A binder for this site has to cover greasy side chains without stranding the charged groups around them. The target is a response regulatory domain-containing protein from Thalassobaculum, and the starting binder is a helical miniprotein of 94 residues.

Target sequence: MGPRTALVADDCALTREVHADLLRSIGLAVTAVGSGNAAAEAVRRAIAAHRRVYDLTLLDFDMADGDGLSSARQIRSAQAGLWAAPLLCVTGHRLDRVEPACFAAGFDAVLSKPFRLETVARWLRNPAVG

Starting binder: MEENEKLIEEILELLKELSPYEFSRIMILLNRFVKDDDLLMKILALFRIVYKRSFKDKKTREEAYKKLKSYSKEDLKEMAKIMKKAIEILEKEQ

Structure prediction before any mutation:
């Protein structure tokens, strides 16, 4: 079948493209968007068009048009009844400050910027069961 | 100033020699080995400018040069050191 897919959302164009390039370097097909609302829309479109979710989604915590928490809630709502694919928060803030809110919103993990491929790759090899 | 220019030229020469495949492999190595998040971001930002673009393009080289001029001498020294080490590791894997 086609390559595994990833969605990256960050409102800083440089960070967004760096993160996309990192994921592409390990063979992922990457969709990169500039806001949390655009990320949620991309997920809804993928589900509507193909009944498929991205194999991995990485959202920045702070975004001007739909922050990471709001986007995560929308994405988890859109995926209801489908595979709860890995949803990771990437932040420049102290992790301990944002983790409780991130987990409550449906994130599976919170990572520093830039994310580390070794950490992210673990989520790709273990899709959710059940 | 002159010391910074010498470091900048050294880094640009290292980038000039890399194939698209080598860029991808080095990005993976740097992502693994560079523990300083700010420094890693600076290196990856530099790679973003040149990755999948040709150093035959004068504007690409000028953009990379301009980005490197924005970095401190300490960052430039560490970048050059780290990039040389990553290239050495890649060559040993071959």
């Amino acid at each position: 079948m086609g390559p595994r897919t990833a969605l990256v959302a960050d409102d800083c164009a440089l960070t967004r493209e760096v993160h996309a390039d990192l994921l592409r370097s390990i063979g992922l097909a990457v969709t990169a968007v500039g806001s949390g609302n655009a990320a949620a829309e991309a997920v809804r479109r993928a589900i509507a068009a193909h009944r498929r979710v991205y194999d991995l989604t990485l959202l920045d915590f702070d975004m001007a048009d739909g922050d990471g928490l709001s986007s995560a809630r929308q994405i988890r709502s859109a995926q209801a009844g489908l595979w709860a694919a890995p949803l990771l928060c990437v932040t420049g803030h102290r992790l301990d400050r944002v983790e409780p809110a991130c987990f409550a919103a449906g994130f599976d993990a919170v990572l520093s910027k830039p994310f580390r491929l070794e950490t992210v790759a673990r989520w790709l090899r273990n899709p959710a069961v059940g | 100033m002159e010391e910074n220019e010498k470091l900048i030229e050294e880094i640009l020469e290292l980038l000039k020699e890399l194939s698209p495949y080598e860029f991808s492999r080095i990005m993976i190595l740097l992502n693994r080995f560079v523990k300083d998040d700010d420094l890693l971001m600076k290196i990856l930002a530099l790679f973003r400018i040149v990755y999948k673009r040709s150093f035959k393009d004068k504007k690409t080289r000028e953009e990379a040069y301009k980005k490197l001029k924005s970095y401190s001498k300490e960052d430039l020294k560490e970048m050059a050191k780290i990039m040389k080490k990553a290239i050495e590791i890649l060559e040993k894997e071959q």

On the target, a helix presents nonpolar Leu14, Val18 and Leu22 beside acidic Glu17 and Asp21. Nearby, a loop from Lys113 to Arg116 offers positive charge and backbone groups that can form hydrogen bonds.

Every structure and outcome here comes from computer prediction, with nothing measured at the bench. Each step alters the best design so far, called the incumbent, and is judged against it.

## Step 1: positions 31 and 44

Q: The binder's Asn31 lies against target Leu22, Arg116 and Leu117 and hydrogen-bonds to the backbone from Phe115 to Leu117. Its Leu44 rests on target Val18 and Leu22. Hypothetically, would Asn31His with Leu44Trp make predicted binding worse or better?

A: Far worse, the model predicts, so the incumbent stays. No reliable bound arrangement emerges. Two larger rings may overcrowd the interface, but neither can be blamed separately.

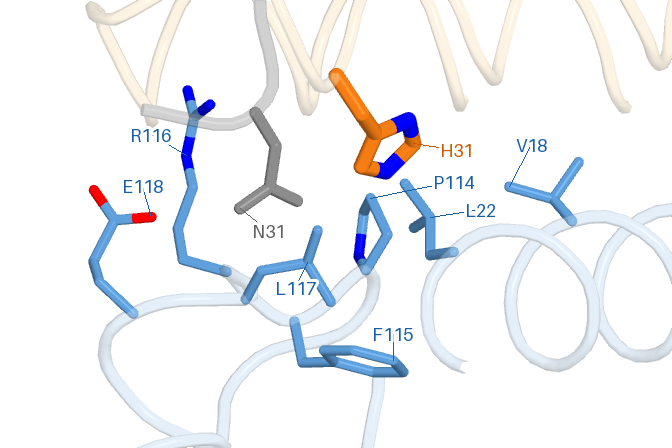
Asn31His near target Leu22 and Phe115 to Leu117, with the old side chain gray, the new one orange and target residues blue. Dashes in these pictures mark polar contacts in a single prediction; the description keeps to bonds found in a majority of the models.

## Step 2: position 27

Q: The binder's Met27 only grazes target Asp21, Leu22 and Ser25. How does Met27Leu affect the predicted favourability of binding?

A: It falls steeply, and the change is dropped. Leu27 meets target Leu14 and Val18, farther along the helix, which suggests the binder sits differently. A branched side chain may fit the original spot less easily than flexible methionine.

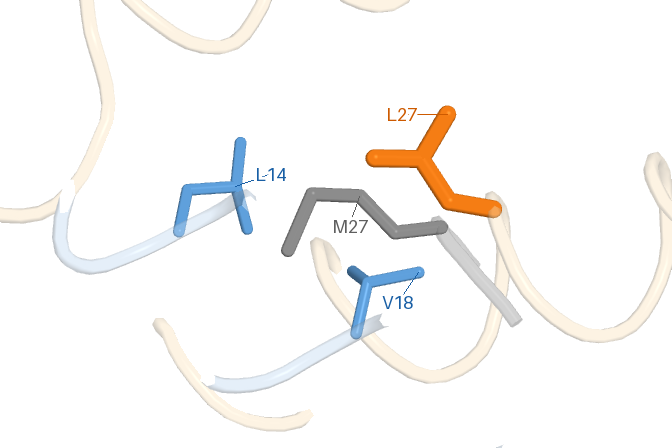
Met27Leu with target Leu14 and Val18, the old binder laid onto the new pose.

## Step 3: position 45

Q: The binder's Ala45 touches target Leu14. If we introduce Ala45Thr, should we expect an improvement?

A: No meaningful difference is expected, so alanine stays. Thr45 still touches Leu14, and the binder's Met27 settles against target Asp21. There seems to be room for a slightly larger side chain, but no reward for it.

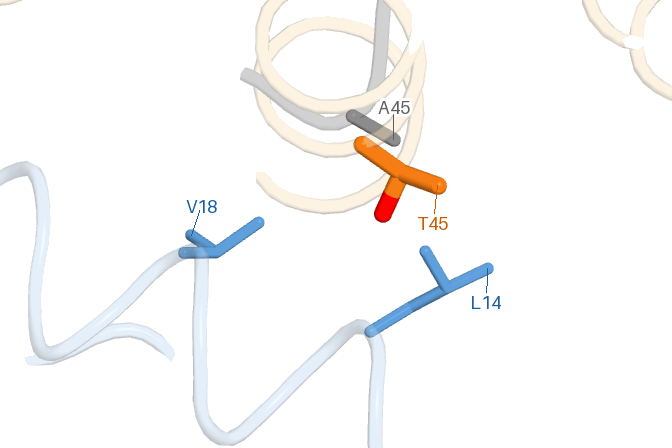
Ala45Thr beside target Leu14 and Val18.

## Step 4: positions 36 and 67

Q: The binder's Asp36 brushes target Arg116, while its Lys67 has no lasting contact. Do Asp36Glu and Lys67Arg together make a better predicted binder?

A: No, a worse one, and neither is kept. Glu36 still only brushes Arg116, and Arg67 scarcely reaches target Leu14. The binder's Lys35 gains a backbone hydrogen bond to Arg116, while its Ile28 loses target Ile26. Both changes preserve charge, and the contacts offer no clear explanation.

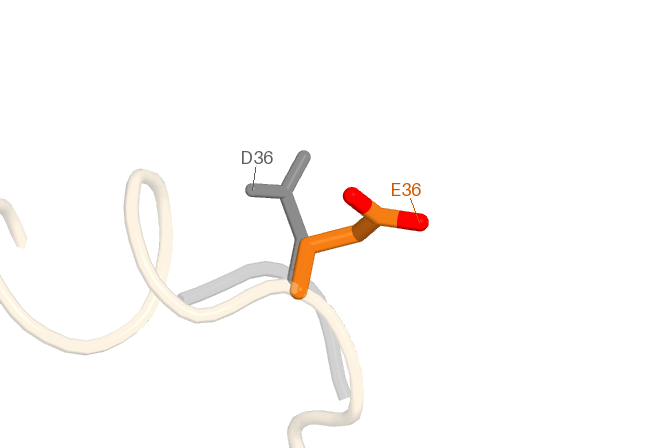
Asp36Glu, with no target residue close enough to draw.

## Step 5: position 45

Q: Would one anticipate that Ala45Lys, replacing the binder's small contact with target Leu14, weakens the modelled binding?

A: No, comparable binding is predicted, and the incumbent stands. Lys45 leaves Leu14 and just reaches target Gly92. The binder shifts, its Met27 and Ile28 finding new contacts on the target helix as its Asn31 loses packing against Arg116 and Leu117. These gains and losses may roughly cancel.

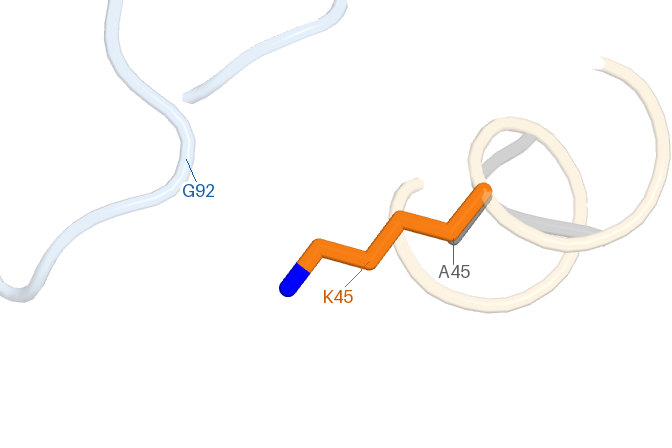
Ala45Lys with target Gly92, the old binder laid onto the new pose.

## Step 6: positions 31 and 44

Q: The binder's Asn31 bonds to the target backbone, and its Leu44 covers target Val18 and Leu22. Would Asn31Phe with Leu44Ile hurt or help, hypothetically?

A: The pair is predicted to hurt and is discarded. The binder shifts, with Phe31 covering target Val18, Leu22 and Pro114 and Ile44 hardly reaching Pro114. Position 31 keeps its main-chain bond to Arg116 but loses the bonds to Phe115 and Leu117. Nonpolar contact may be a poor substitute for them, though the change at 44 could also be responsible.

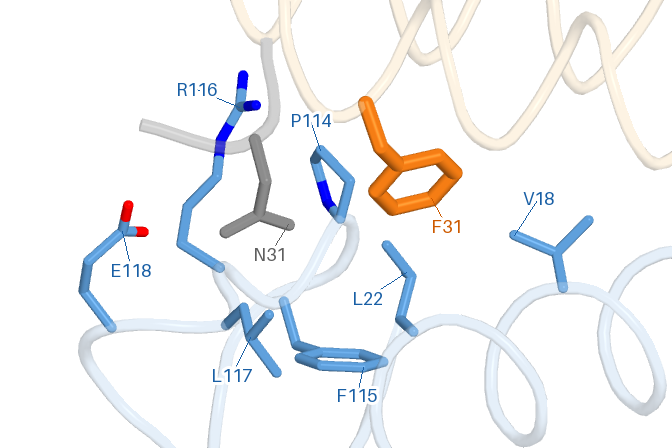
Asn31Phe among target Val18, Leu22 and Pro114 to Glu118.

## Step 7: position 37

Q: The binder's Asp37 lies against target Lys113 and Pro114 and forms a salt bridge with Arg116. What does Asp37Glu do to the computed favourability of binding?

A: It drops sharply, so aspartate stays. Glu37 hydrogen-bonds to target Ser112 instead of pairing with Arg116. The binder moves, and its Leu40 also loses Arg116. Since the charge is the same, the likely trouble is reach: an extra methylene puts the carboxylate in a different place.

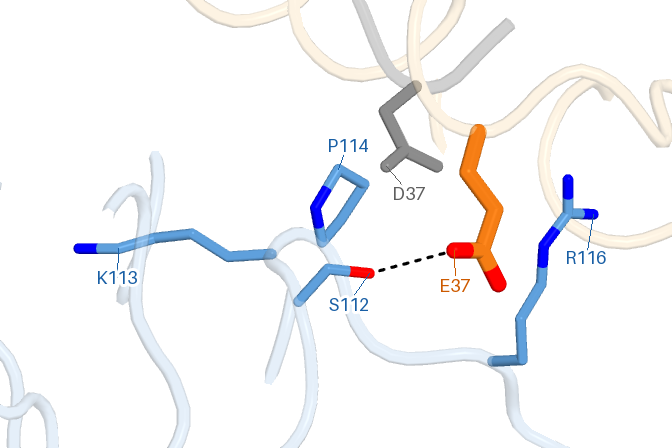
Asp37Glu with target Ser112, Lys113, Pro114 and Arg116.

## Step 8: positions 40 and 44

Q: The binder's Leu40 sits on target Pro114 and Arg116, and its Leu44 on Val18 and Leu22. Should we expect improvement from Leu40Phe with Leu44Arg?

A: No, expect a large decline, which leaves the incumbent in place. The model cannot dock this variant convincingly. Burying arginine's charge against a greasy patch is plausibly costly, but the bulkier Phe40 may contribute too.

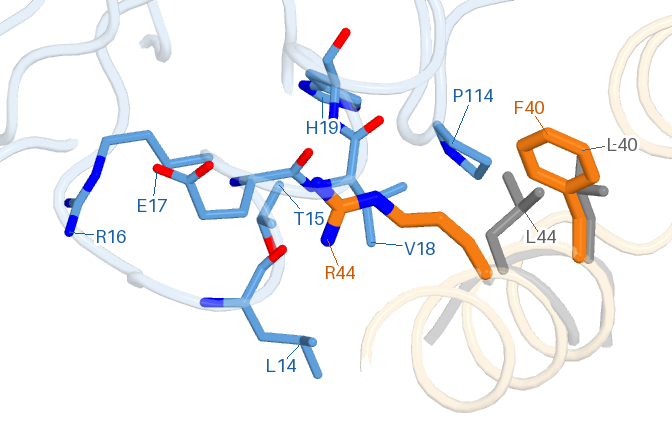
Leu44Arg and Leu40Phe near target Leu14 to His19 and Pro114, the variant laid onto the earlier design's pose.

## Step 9: position 48

Q: The binder's Arg48 lies along target Glu17 and forms a salt bridge with it. Does Arg48His give a better binder in the model?

A: Yes, and it becomes the incumbent. His48 gives up the salt bridge but touches both Glu17 and Asp21, hydrogen-bonding to the latter. An exposed salt bridge competes with water and often contributes little, so a compact ring that reaches both acids may be worth more.

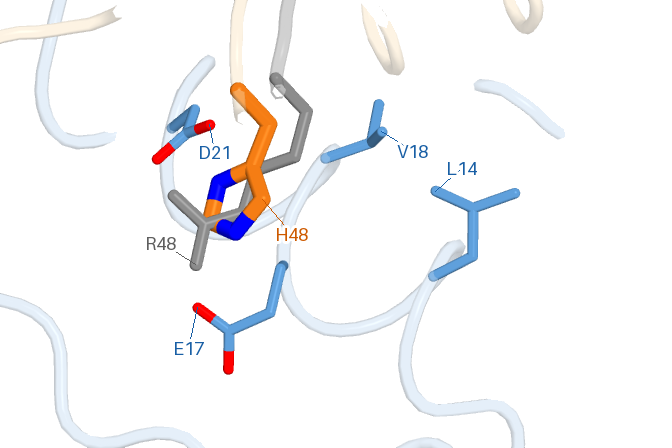
Arg48His with target Leu14, Glu17, Val18 and Asp21.

## Step 10: positions 31 and 44

Q: The binder's Asn31 still holds the backbone around target Arg116, and its Leu44 still covers Val18 and Leu22. Would one anticipate a drop in predicted binding from Asn31Leu with Leu44Pro?

A: Yes, the predicted binding is much weaker, and both changes are discarded. No trustworthy complex forms. Leucine's side chain cannot hydrogen-bond, and proline tends to disrupt a helix, so either could be the cause.

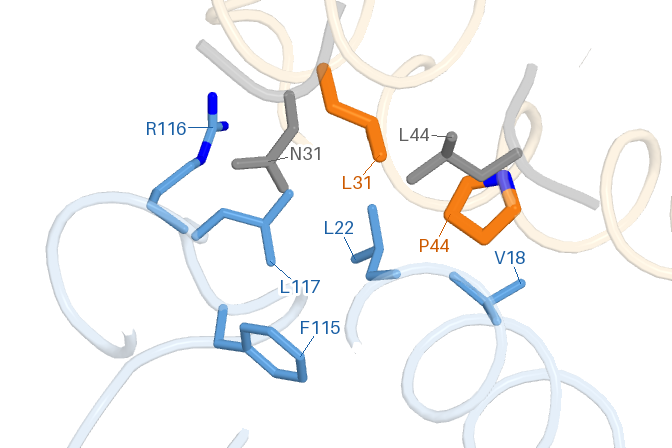
Asn31Leu and Leu44Pro near target Val18, Leu22 and Phe115 to Leu117, the variant laid onto the earlier design's pose.

## Step 11: position 31

Q: The binder's Asn31 touches target Leu22 and bonds to the backbone of Phe115 and Leu117. Hypothetically, would Asn31Asp alone make the computed binding worse or better?

A: Far worse by prediction, so asparagine stays. Asp31 keeps its bonds to Arg116 and Leu117 and adds one to the backbone of Glu118, but loses Phe115 and Leu22. An amide can both donate and accept hydrogen bonds, whereas a carboxylate only accepts them. Losing the donor and partly burying a charge probably explain the decline.

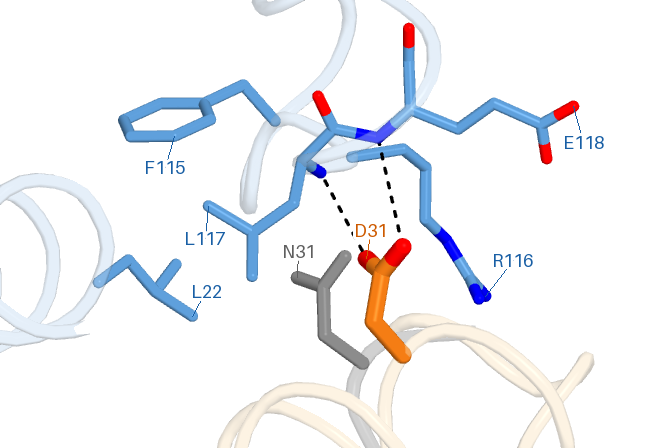
Asn31Asp with target Leu22 and Phe115 to Glu118.

## Step 12: positions 24 and 41

Q: In the incumbent, binder Ser24 touches target Ser25, and binder Met41 touches Val18 and Pro114. How is the predicted favourability of binding affected by Ser24Thr with Met41Phe?

A: It rises, and both changes join His48 in the new incumbent. Thr24 keeps Ser25, while Phe41 spans target Leu14, Thr15, Val18 and Pro114. The binder's Met27 gains Asp21 and Leu22 as its Ile28 loses Ile26 and Leu117. A broad ring filling the space between helix and loop is a plausible reason, but the pairing prevents crediting it alone.

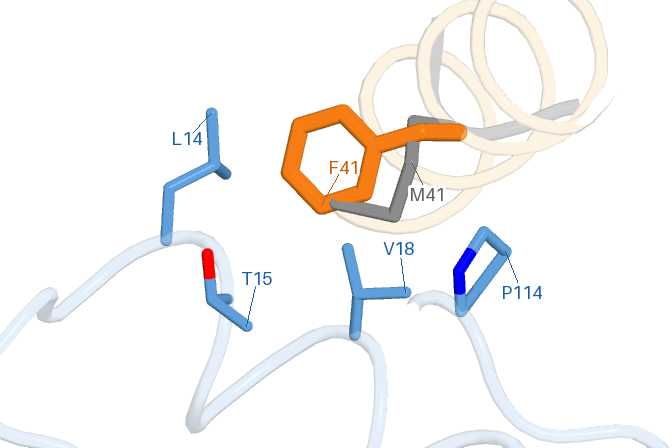
Met41Phe with target Leu14, Thr15, Val18 and Pro114.

## Step 13: position 91

Q: The binder's Glu91, in its last helix, makes no lasting contact with the target. If we introduce Glu91Lys, should we expect an improvement?

A: No, expect a decline, so glutamate stays. Lys91 makes no lasting contact either, yet the binder shifts: its Thr24 and Met27 leave their partners for target Val18. Reversing the charge may act indirectly, but local contacts cannot explain this result.

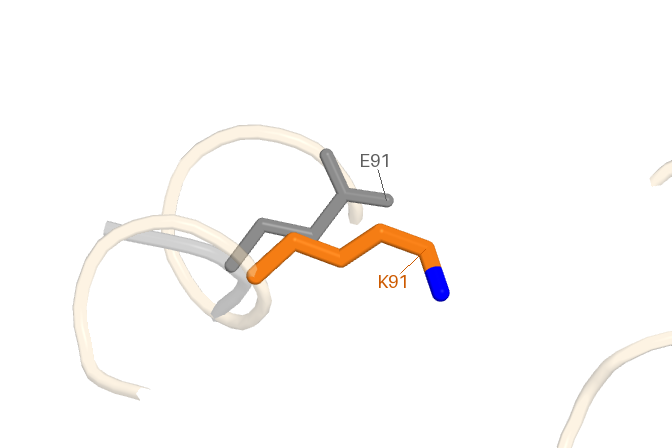
Glu91Lys, the old binder laid onto the new pose, with no target residue close enough to draw.

## Step 14: positions 27 and 45

Q: The binder's Met27 now rests on target Asp21 and Leu22, and its Ala45 on Leu14. Do Met27Arg and Ala45Ser make a better predicted binder?

A: No, a far worse one, and the incumbent holds. Both new residues keep the old partners, and the binder's Ile28 regains target Leu117, so the contacts do not account for the loss. Arg27 forms no salt bridge with Asp21, despite lying against it.

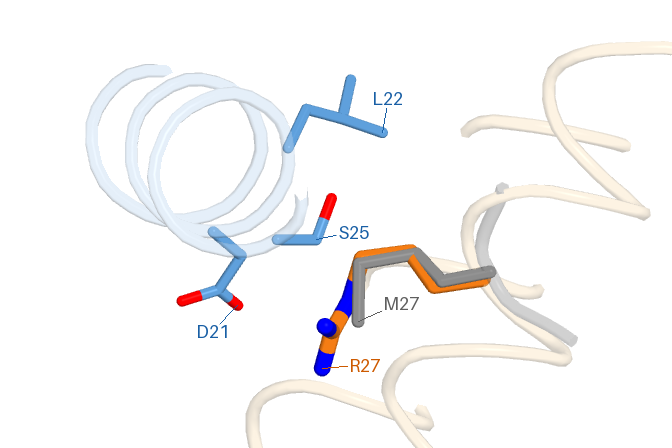
Met27Arg with target Asp21, Leu22 and Ser25.

## Step 15: positions 27 and 37

Q: The binder's Met27 touches target Asp21 and Leu22, while its Asp37 touches Pro114 and pairs with Arg116. Would one anticipate a drop in modelled binding from Met27Arg with Asp37Asn?

A: No, comparable binding is expected, and the incumbent is retained. Arg27 keeps both partners and hydrogen-bonds to target Ser25. Asn37 lies against Lys113 and Pro114 and hydrogen-bonds to Arg116. Asparagine has aspartate's length, so reach may matter more than charge at 37.

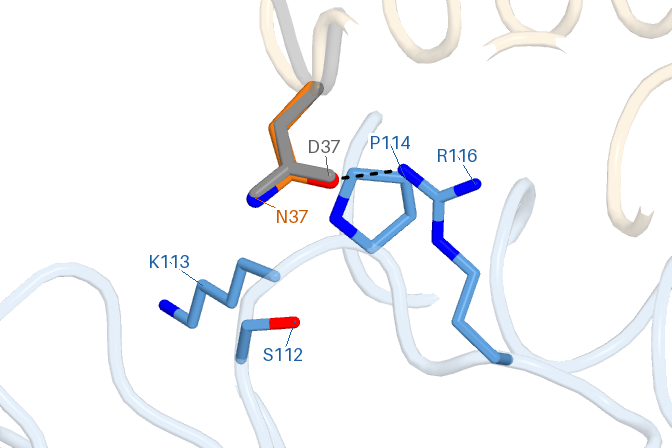
Asp37Asn with target Ser112, Lys113, Pro114 and Arg116.

## Step 16: position 27

Q: Hypothetically, would Met27Arg alone, replacing the binder's contact with target Asp21 and Leu22, make predicted binding worse or better?

A: Far worse, the model predicts, so methionine stays. The binder shifts, Arg27 has no stable partner, and binder Leu40 loses target Arg116. Arginine therefore seems enough to explain the decline in step 14. Asn37 apparently offsets it in step 15, though how remains unclear.

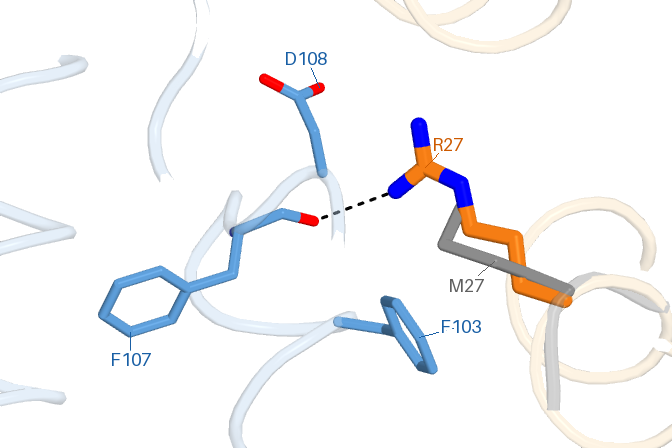
Met27Arg with target Phe103, Phe107 and Asp108, the old binder laid onto the new pose.

## What this target wants

The best design is the incumbent from step 12, carrying Ser24Thr, Met41Phe and Arg48His. It is predicted to bind far better than the start, with a confidently modelled interface.

Final binder: MEENEKLIEEILELLKELSPYEFTRIMILLNRFVKDDDLLFKILALFHIVYKRSFKDKKTREEAYKKLKSYSKEDLKEMAKIMKKAIEILEKEQ

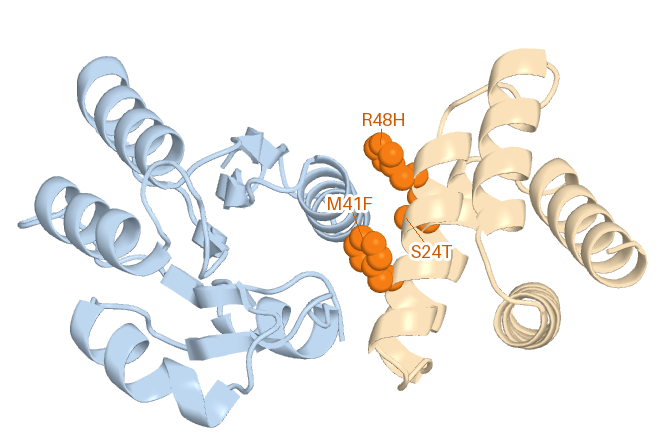
The final complex, target pale blue and binder pale orange, with side chains that differ from the start as orange spheres.

The predictions favor a nonpolar centre, with binder Leu40, Phe41 and Leu44 covering target Leu14, Val18, Leu22 and Pro114. Support for those three comes only from paired changes, and Phe41 arrives with Thr24, which touches target Ser25. Flexible Met27 suits the spot beside target Asp21 and Leu22, while binder position 45 tolerates alanine, threonine or lysine.

Around that centre, the predictions favor precisely placed polar groups on the binder: asparagine at 31 for the backbone from Phe115 to Leu117, a short side chain such as aspartate at 37 for Arg116, and histidine at 48 for Glu17 and Asp21. They argue against glutamate at 37, leucine or arginine alone at 27, and replacing Asn31, even with the similarly shaped aspartate. They also warn against assuming that a distant change such as Glu91Lys is harmless.